# Editing a nanobody against a bacterial oxidoreductase domain

The target, a bacterial oxidoreductase FAD/NAD(P)-binding domain-containing protein: MTAGLPFLFVASGTGISPFHSFVKQYEGLDYQVLHGVRLAEESYEREEYESGRYIACTSQDEKGDFHGRVTDYLIANPVNSDTLCYLCGNCDMIHDVFDILEKQGVKSENILTEVYF

The starting binder, a 122-residue nanobody: QVQLVESGGGLVQPGGSLRLSCAASGFTFRIISMGWYRQAPGKQRELVARFNSSGRTDYADSVKGRFTISGDNAKNTVYLQMNSLKPEDTAVYYCNALVLLRIETLELEDYWGQGTQVTVSS

Here is the predicted structure of the unmutated complex.
Amino acid sequence: MTAGLPFLFVASGTGISPFHSFVKQYEGLDYQVLHGVRLAEESYEREEYESGRYIACTSQDEKGDFHGRVTDYLIANPVNSDTLCYLCGNCDMIHDVFDILEKQGVKSENILTEVYF
Amino acid sequence: QVQLVESGGGLVQPGGSLRLSCAASGFTFRIISMGWYRQAPGKQRELVARFNSSGRTDYADSVKGRFTISGDNAKNTVYLQMNSLKPEDTAVYYCNALVLLRIETLELEDYWGQGTQVTVSS
Repeated sequence: MTAGLPFLFVASGTGISPFHSFVKQYEGLDYQVLHGVRLAEESYEREEYESGRYIACTSQDEKGDFHGRVTDYLIANPVNSDTLCYLCGNCDMIHDVFDILEKQGVKSENILTEVYF
Repeated sequence: QVQLVESGGGLVQPGGSLRLSCAASGFTFRIISMGWYRQAPGKQRELVARFNSSGRTDYADSVKGRFTISGDNAKNTVYLQMNSLKPEDTAVYYCNALVLLRIETLELEDYWGQGTQVTVSS
């Protein structure tokens, strides 16, 4: 029995809002959120996630959890090929993250863009 | 359809032990997590223990160190070992499974067992 699959939520800017609502609705989800922002101060909802489940990737300061873009984080921290990946945000981020995840072995059918929550 | 069949409840004295079992069957969808909740008379249902997909377990603070959740993947079964039982643990215990119905919309649904009574009384 597979008790569940890890979820990866990748967002830029305000694209995180659907994921925040979703993880608050369902306790017990196994997930990782990567939130691409320019500055650490833009990660207003950080404390509303379970410890270790939210990574702020700050491209223009070093005060976040990871200095760089979400794409840099994923290259350094590959995901399991069984991961269900949901992408929301700007189109360049979505395109680049999609390519990275496929190269890591995630099947295209498990990479969901244009999600309508 | 998913079925959750619970067993192991009963009457026990304070300090005693019980082992609850929940067998899941009828999978046409992915099970995301399984766990145990309880509801005492006049109170809201609360999480007791959850078995997460990465092998992590989560426990309510009131049961940490006394209760242990475990799973047998070959049998699609989760267990709750309850030690050092207290009168405050008296409740109906429910098995829960969170199921992914539709991947594209991230549609999840909770499934619940019928519940099994645990009574801790001298």

The site combines a hydrophobic patch on the target, including F7, F9, F22, L84 and Y86, with a more polar loop running from Y26 toward D30. The nanobody approaches it mainly through its three binding loops, CDR1, CDR2 and CDR3. Numbering runs sequentially along each chain rather than following an antibody scheme, and all edits are to the binder.

Every structure and outcome here is a computational prediction, untested by experiment.

## Round 1: L to P at position 98, L to V at position 106

Problem: Is this CDR3 variant predicted to be a poorer binder than the starting design?

Solution: Yes, poorer, so the starting design stays. Binder L98 rests against target Y26, and L106 sits among target F7, F9, F22, Y86 and F117. The variant has no reliable pose to compare. Proline may constrain the loop, or valine may be too short for the aromatic pocket.

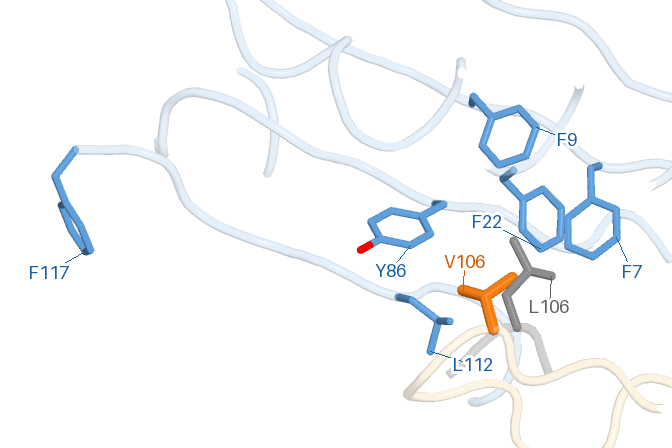
L to V at position 106 near target F7, F9, F22 and Y86, with the old side chain gray, the new one orange and target residues blue. The close-ups each come from a single predicted structure, whose polar contacts are dashed; the description keeps to bonds found in a majority of the models.

## Round 2: I to V at position 31, F to L at position 51

Problem: Are these edits, in CDR1 and CDR2, likely to strengthen binding?

Solution: Yes, likely, and both are carried forward. Binder I31 grazes the target's first few residues and F51 touches target A3, while neither replacement holds a steady contact. Elsewhere, binder R30 reaches target L84 and R56 forms a salt bridge with target D30, though a backbone hydrogen bond to target M1 disappears. Any benefit may therefore be indirect.

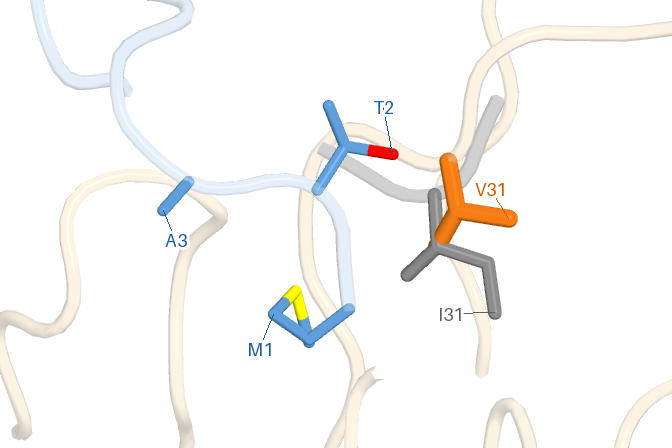
I to V at position 31 near target M1, T2 and A3.

## Round 3: R to L at position 50

Problem: Does this CDR2 edit reduce predicted affinity?

Solution: Yes, it seems to, and the edit is dropped. Binder R50 only brushes target E27 and G28. Leucine lies against E27, but binder N52 loses its hydrogen bond to the target's G28 backbone. A positive side chain may suit this acidic neighborhood better than a hydrophobic one.

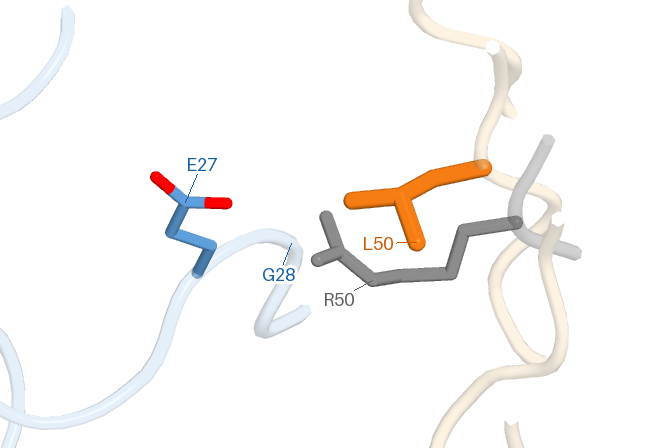
R to L at position 50 near target E27 and G28.

## Round 4: I to F at position 32

Problem: Is this CDR1 variant expected to bind less well than the best design so far?

Solution: Yes, less well, so I32 stays. Both side chains meet target F7, so the contacts do not explain the decline. The larger ring may simply fit less comfortably.

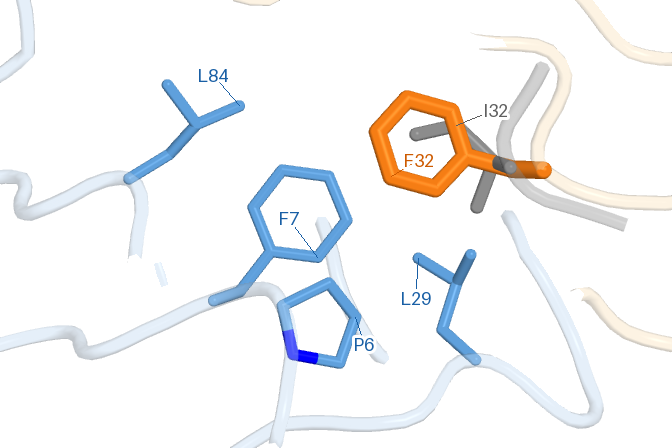
I to F at position 32 near target P6, F7, L29 and L84.

## Round 5: D to K at position 58, I to R at position 103

Problem: Is this variant, edited in CDR2 and CDR3, predicted to be a poorer binder?

Solution: No, a better one, and both edits are kept. Binder R103 retains isoleucine's backbone hydrogen bond to target Y86 and its contact with L112. It gives up target L84 but reaches E109 and hydrogen-bonds to N110. Arginine's long stem and charged tip plausibly suit this border between hydrophobic and polar surface. Binder K58 makes no steady contact, yet removing an acidic residue near an acidic surface could also contribute.

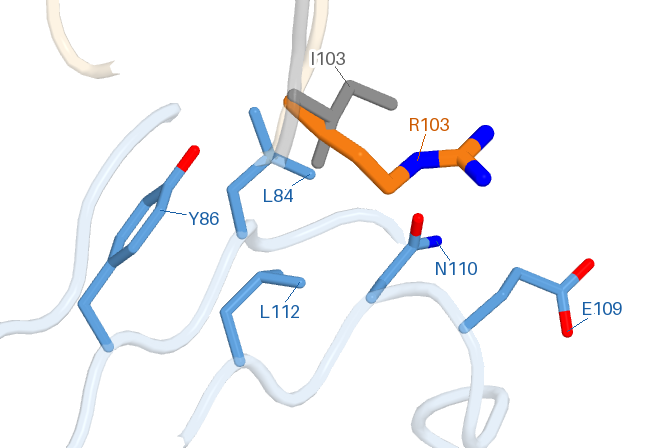
I to R at position 103 near target Y86, E109, N110 and L112.

## Round 6: R to S at position 103, L to F at position 106

Problem: Are these CDR3 edits likely to strengthen binding?

Solution: No, they probably weaken it, and neither is kept. Serine retains the backbone bond to target Y86 and touches L84, but loses E109, N110 and L112. Binder F106 stays in the aromatic pocket, exchanging target F19, V115 and F117 for Y26 and L29. Either change could be responsible.

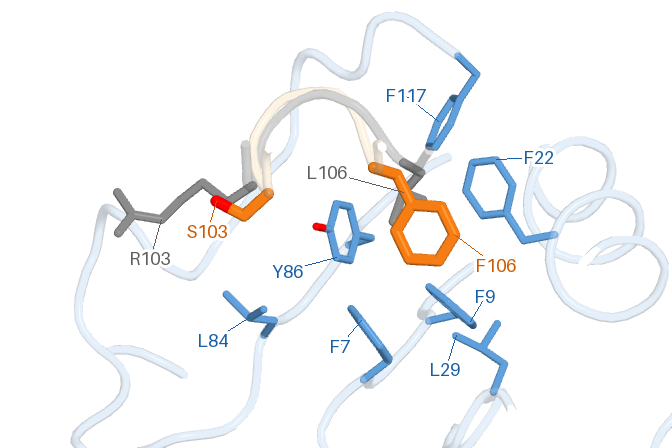
R to S at position 103 and L to F at position 106 near target F7, F22, L84 and Y86.

## Round 7: S to F at position 54, L to T at position 108

Problem: Do these edits, in CDR2 and CDR3, reduce predicted affinity?

Solution: Yes, sharply, and both are discarded. Binder S54 hydrogen-bonds to target D30, while L108 nestles against target F22, Y26 and L29. The variant cannot be placed with confidence. Losing serine's hydroxyl or leucine's hydrophobic bulk could each be costly.

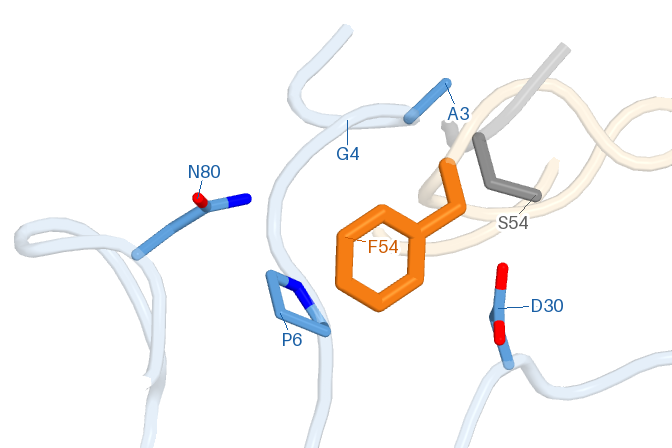
S to F at position 54 near target G4, P6 and D30.

## Round 8: F to L at position 29, L to G at position 108

Problem: Is this variant, edited in CDR1 and CDR3, expected to bind less well?

Solution: Yes, much less well, so it is set aside. Binder L29 loses phenylalanine's contact with target L84. Binder G108 keeps the backbone hydrogen bond to target Y26 but has no side chain to cover F22, Y26 and L29. The pose shifts, perhaps because both hydrophobic supports are gone.

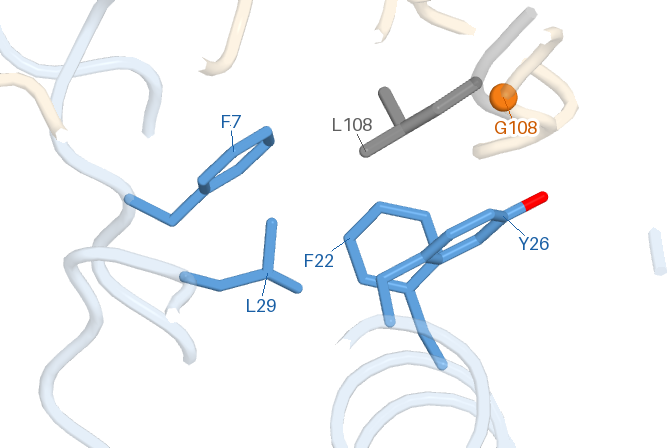
L to G at position 108 near target F22, Y26 and L29.

## Round 9: R to P at position 56, R to P at position 103

Problem: Is the variant with these CDR2 and CDR3 prolines predicted to be a poorer binder?

Solution: Yes, far poorer, and both arginines stay. Binder R56 loses its salt bridge with target E50 and its hydrogen bond to the G28 backbone. At binder position 103, only the backbone bond to target Y86 survives. The pose shifts, and this round cannot separate the two edits.

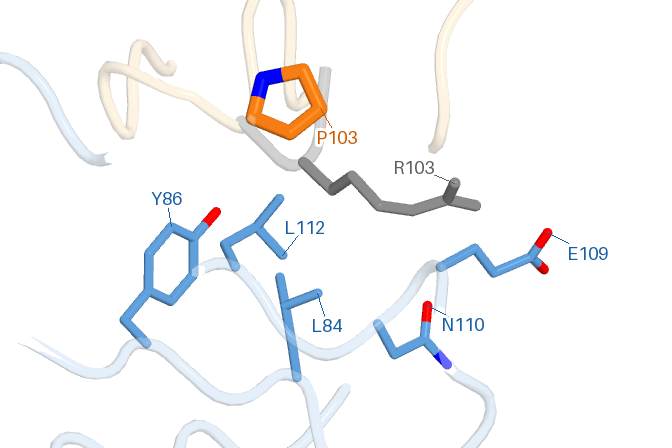
R to P at position 103 near target Y86, E109, N110 and L112.

## Round 10: N to Y at position 52

Problem: Is this CDR2 edit likely to strengthen binding?

Solution: Yes, likely, and it joins the best design so far. Binder N52 hydrogen-bonds to target G28 and D30, whereas tyrosine lies along G28, L29 and D30. Binder S33 now bonds to the target's G28 backbone, and framework Y37 to target E27. The broad ring and these new bonds seem to outweigh the losses, which include CDR1 contacts with target D82 and L84.

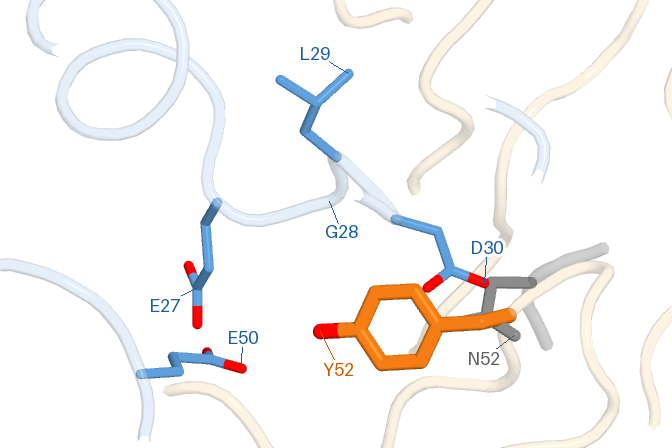
N to Y at position 52 near target E27, G28, L29 and D30.

## Round 11: L to F at position 98, L to I at position 108

Problem: Do these CDR3 edits reduce predicted affinity?

Solution: Yes, greatly, so both leucines stay. Binder F98 keeps target G28 but loses Y26 and L29. Binder I108 retains leucine's hydrophobic partners but loses the backbone bond to target Y26. A salt bridge between binder K58 and target E50 also goes. Shape seems to matter here, beyond hydrophobicity alone.

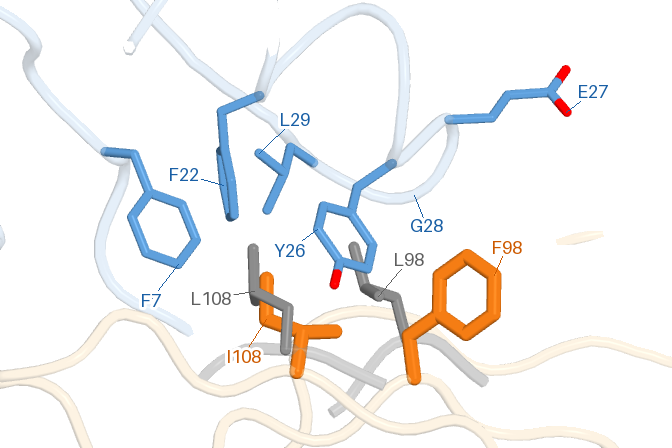
L to F at position 98 and L to I at position 108 near target F22, Y26, G28 and L29.

## Round 12: S to R at position 33, R to P at position 103

Problem: Is this variant, edited in CDR1 and CDR3, expected to bind less well?

Solution: Yes, far less well, and it is dropped. At binder position 33, the hydrogen bond moves from the backbone of target G28 to that of E27, while binder Y37 loses E27. Proline again keeps only the bond to target Y86, giving up arginine's contacts, which by now include a salt bridge with E109. Both changes may contribute.

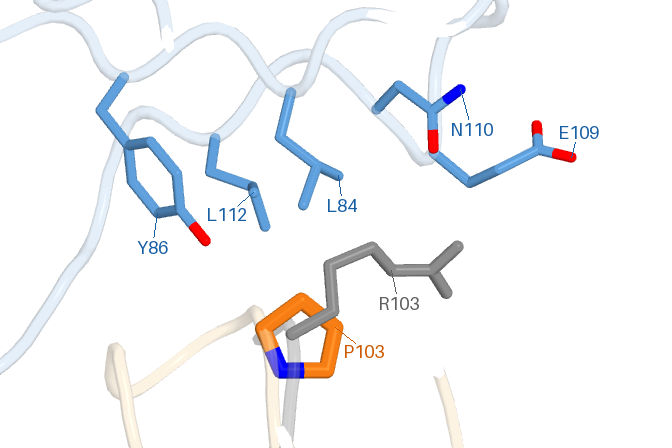
R to P at position 103 near target L84, Y86, E109 and N110.

## Round 13: I to V at position 32, L to G at position 108

Problem: Is the variant with these smaller CDR1 and CDR3 residues predicted to be a poorer binder?

Solution: Yes, poorer, and neither edit is kept. Binder V32 still meets target F7, while G108 again keeps its backbone bond but leaves target F22, Y26 and L29 without its side chain. That loss is the more visible explanation, though valine is not tested alone.

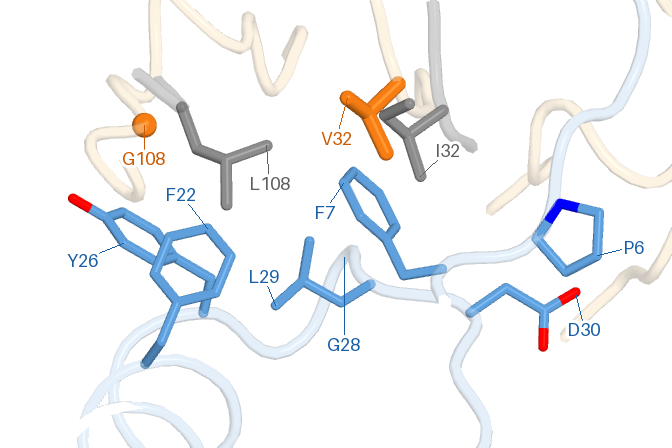
I to V at position 32 and L to G at position 108 near target F7, F22, Y26 and L29.

## Round 14: R to S at position 50, R to N at position 103

Problem: Are these edits, in CDR2 and CDR3, likely to strengthen binding?

Solution: No, they probably weaken it greatly, and both are discarded. Binder S50 loses contact with target G28. Binder N103 hydrogen-bonds to target Y86 and N110 but no longer reaches E109 or L112. Short, neutral side chains appear unable to replace the reach and charge of this pair of arginines.

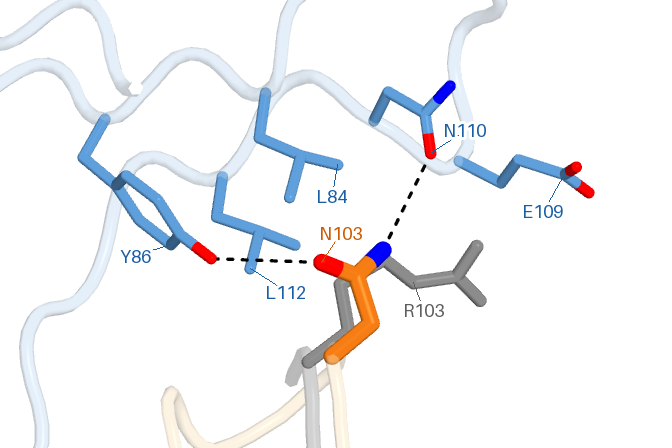
R to N at position 103 near target Y86, E109, N110 and L112.

## Round 15: L to I at position 108, D to G at position 110

Problem: Do these CDR3 edits reduce predicted affinity?

Solution: Yes, by a wide margin, so neither is kept. Binder I108 holds target F22 and Y26 but loses L29. Binder D110 only skims target Y26, and glycine makes no steady contact. Such small contact changes hardly explain the drop, though glycine might loosen the loop.

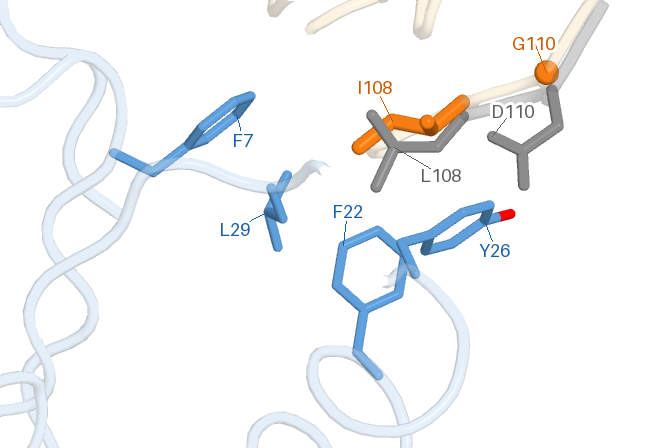
L to I at position 108 and D to G at position 110 near target F22, Y26 and L29.

## Round 16: Y to V at position 52, L to I at position 106

Problem: Is this variant, edited in CDR2 and CDR3, expected to bind less well?

Solution: Yes, much less well, and it is set aside. Binder V52 touches only target D30, and the hydrogen bonds from binder S33 and Y37 vanish. Binder I106 gains target F19, V115 and a backbone bond with Y116, but leaves F7 and F9. The new contacts apparently do not make up for the losses at the two positions.

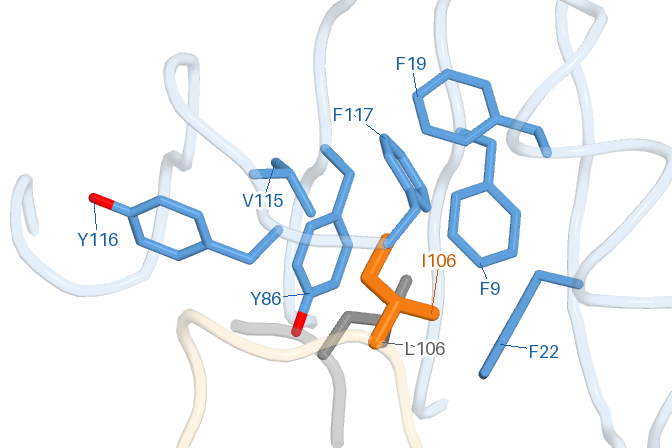
L to I at position 106 near target F9, F19, F22 and Y116.

## Round 17: R to P at position 56

Problem: Is this CDR2 variant predicted to be a poorer binder?

Solution: No, about equivalent, and the best design so far stays unchanged. By now binder R56 has no salt bridge and merely sits near the like-charged target R53. Proline makes no steady contact, so little is lost. This hints that position 103 matters more in round 9, although R56 has useful contacts in that earlier design.

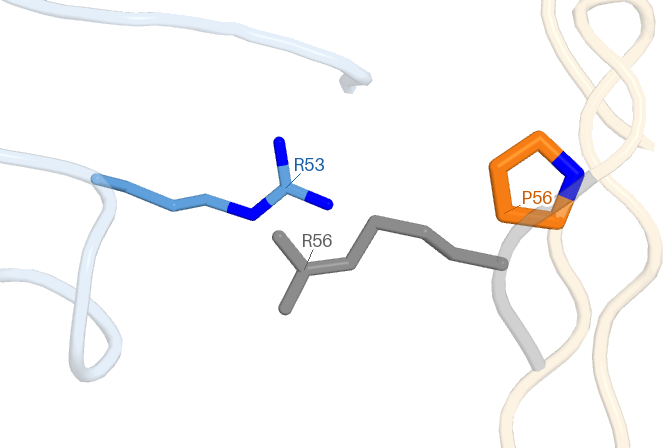
R to P at position 56 near target R53.

## Round 18: R to Y at position 30, L to V at position 98

Problem: Are these edits, in CDR1 and CDR3, likely to strengthen binding?

Solution: No, they probably weaken it, and both are dropped. Binder position 30 trades faint contacts with target D82 and L84 for a faint one with T2. Binder V98 keeps target G28 but loses Y26 and L29, as phenylalanine does in round 11, which suggests that leucine's shape suits this spot.

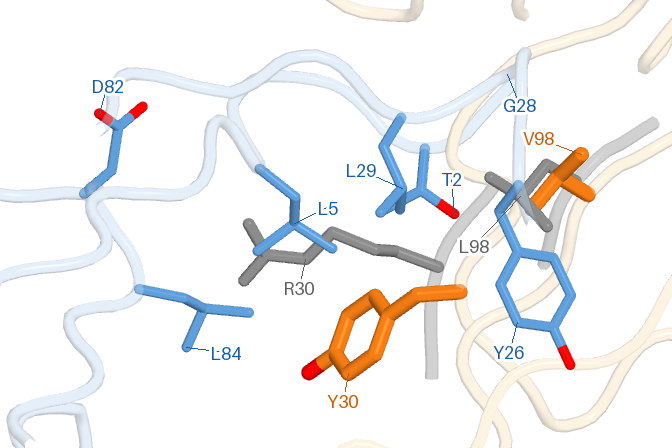
R to Y at position 30 and L to V at position 98 near target Y26, G28, L29 and L84.

## What the target wants from a binder

The best design overall comes from round 10: QVQLVESGGGLVQPGGSLRLSCAASGFTFRVISMGWYRQAPGKQRELVARLYSSGRTKYADSVKGRFTISGDNAKNTVYLQMNSLKPEDTAVYYCNALVLLRRETLELEDYWGQGTQVTVSS

It carries I to V at position 31, F to L at position 51, N to Y at position 52, D to K at position 58 and I to R at position 103. It is predicted to bind far better than the starting design, with moderate confidence in the modelled interface.

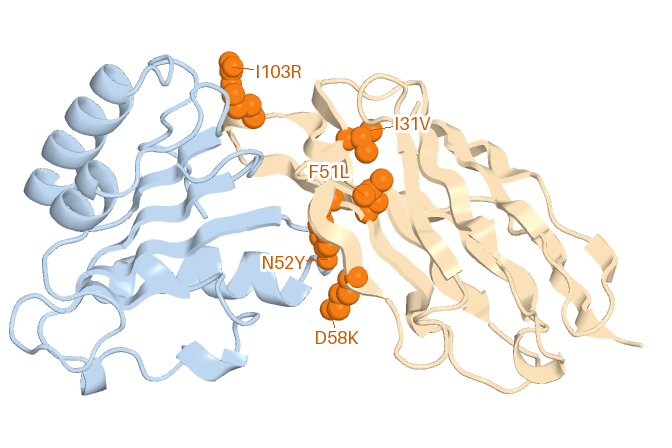
The whole final complex, with the target pale blue, the binder pale orange and the side chains that differ from the start as orange spheres.

The predictions favor aliphatic side chains against the target's hydrophobic surface. Binder L106 occupies the pocket of F7, F9, F22, Y86 and F117, L108 covers F22, Y26 and L29, L98 spans Y26, G28 and L29, and I32 and L100 meet F7.

Around that core, they favor a broad tyrosine at binder position 52 along target G28 to D30, with hydrogen bonds from binder S33, Y37 and S54. Positive residues appear to suit the acidic edges: binder R103 at target E109, K58 at E50 and R50 near E27. Binder position 56 tolerates proline in the final design.

The predictions argue against a ring at binder position 32, leucine at 50, short side chains or proline at 103, and replacing the leucines at 98, 106 and 108, even with isoleucine or valine. Only the first two warnings rest on single edits, while the others are inferred from edits made in pairs.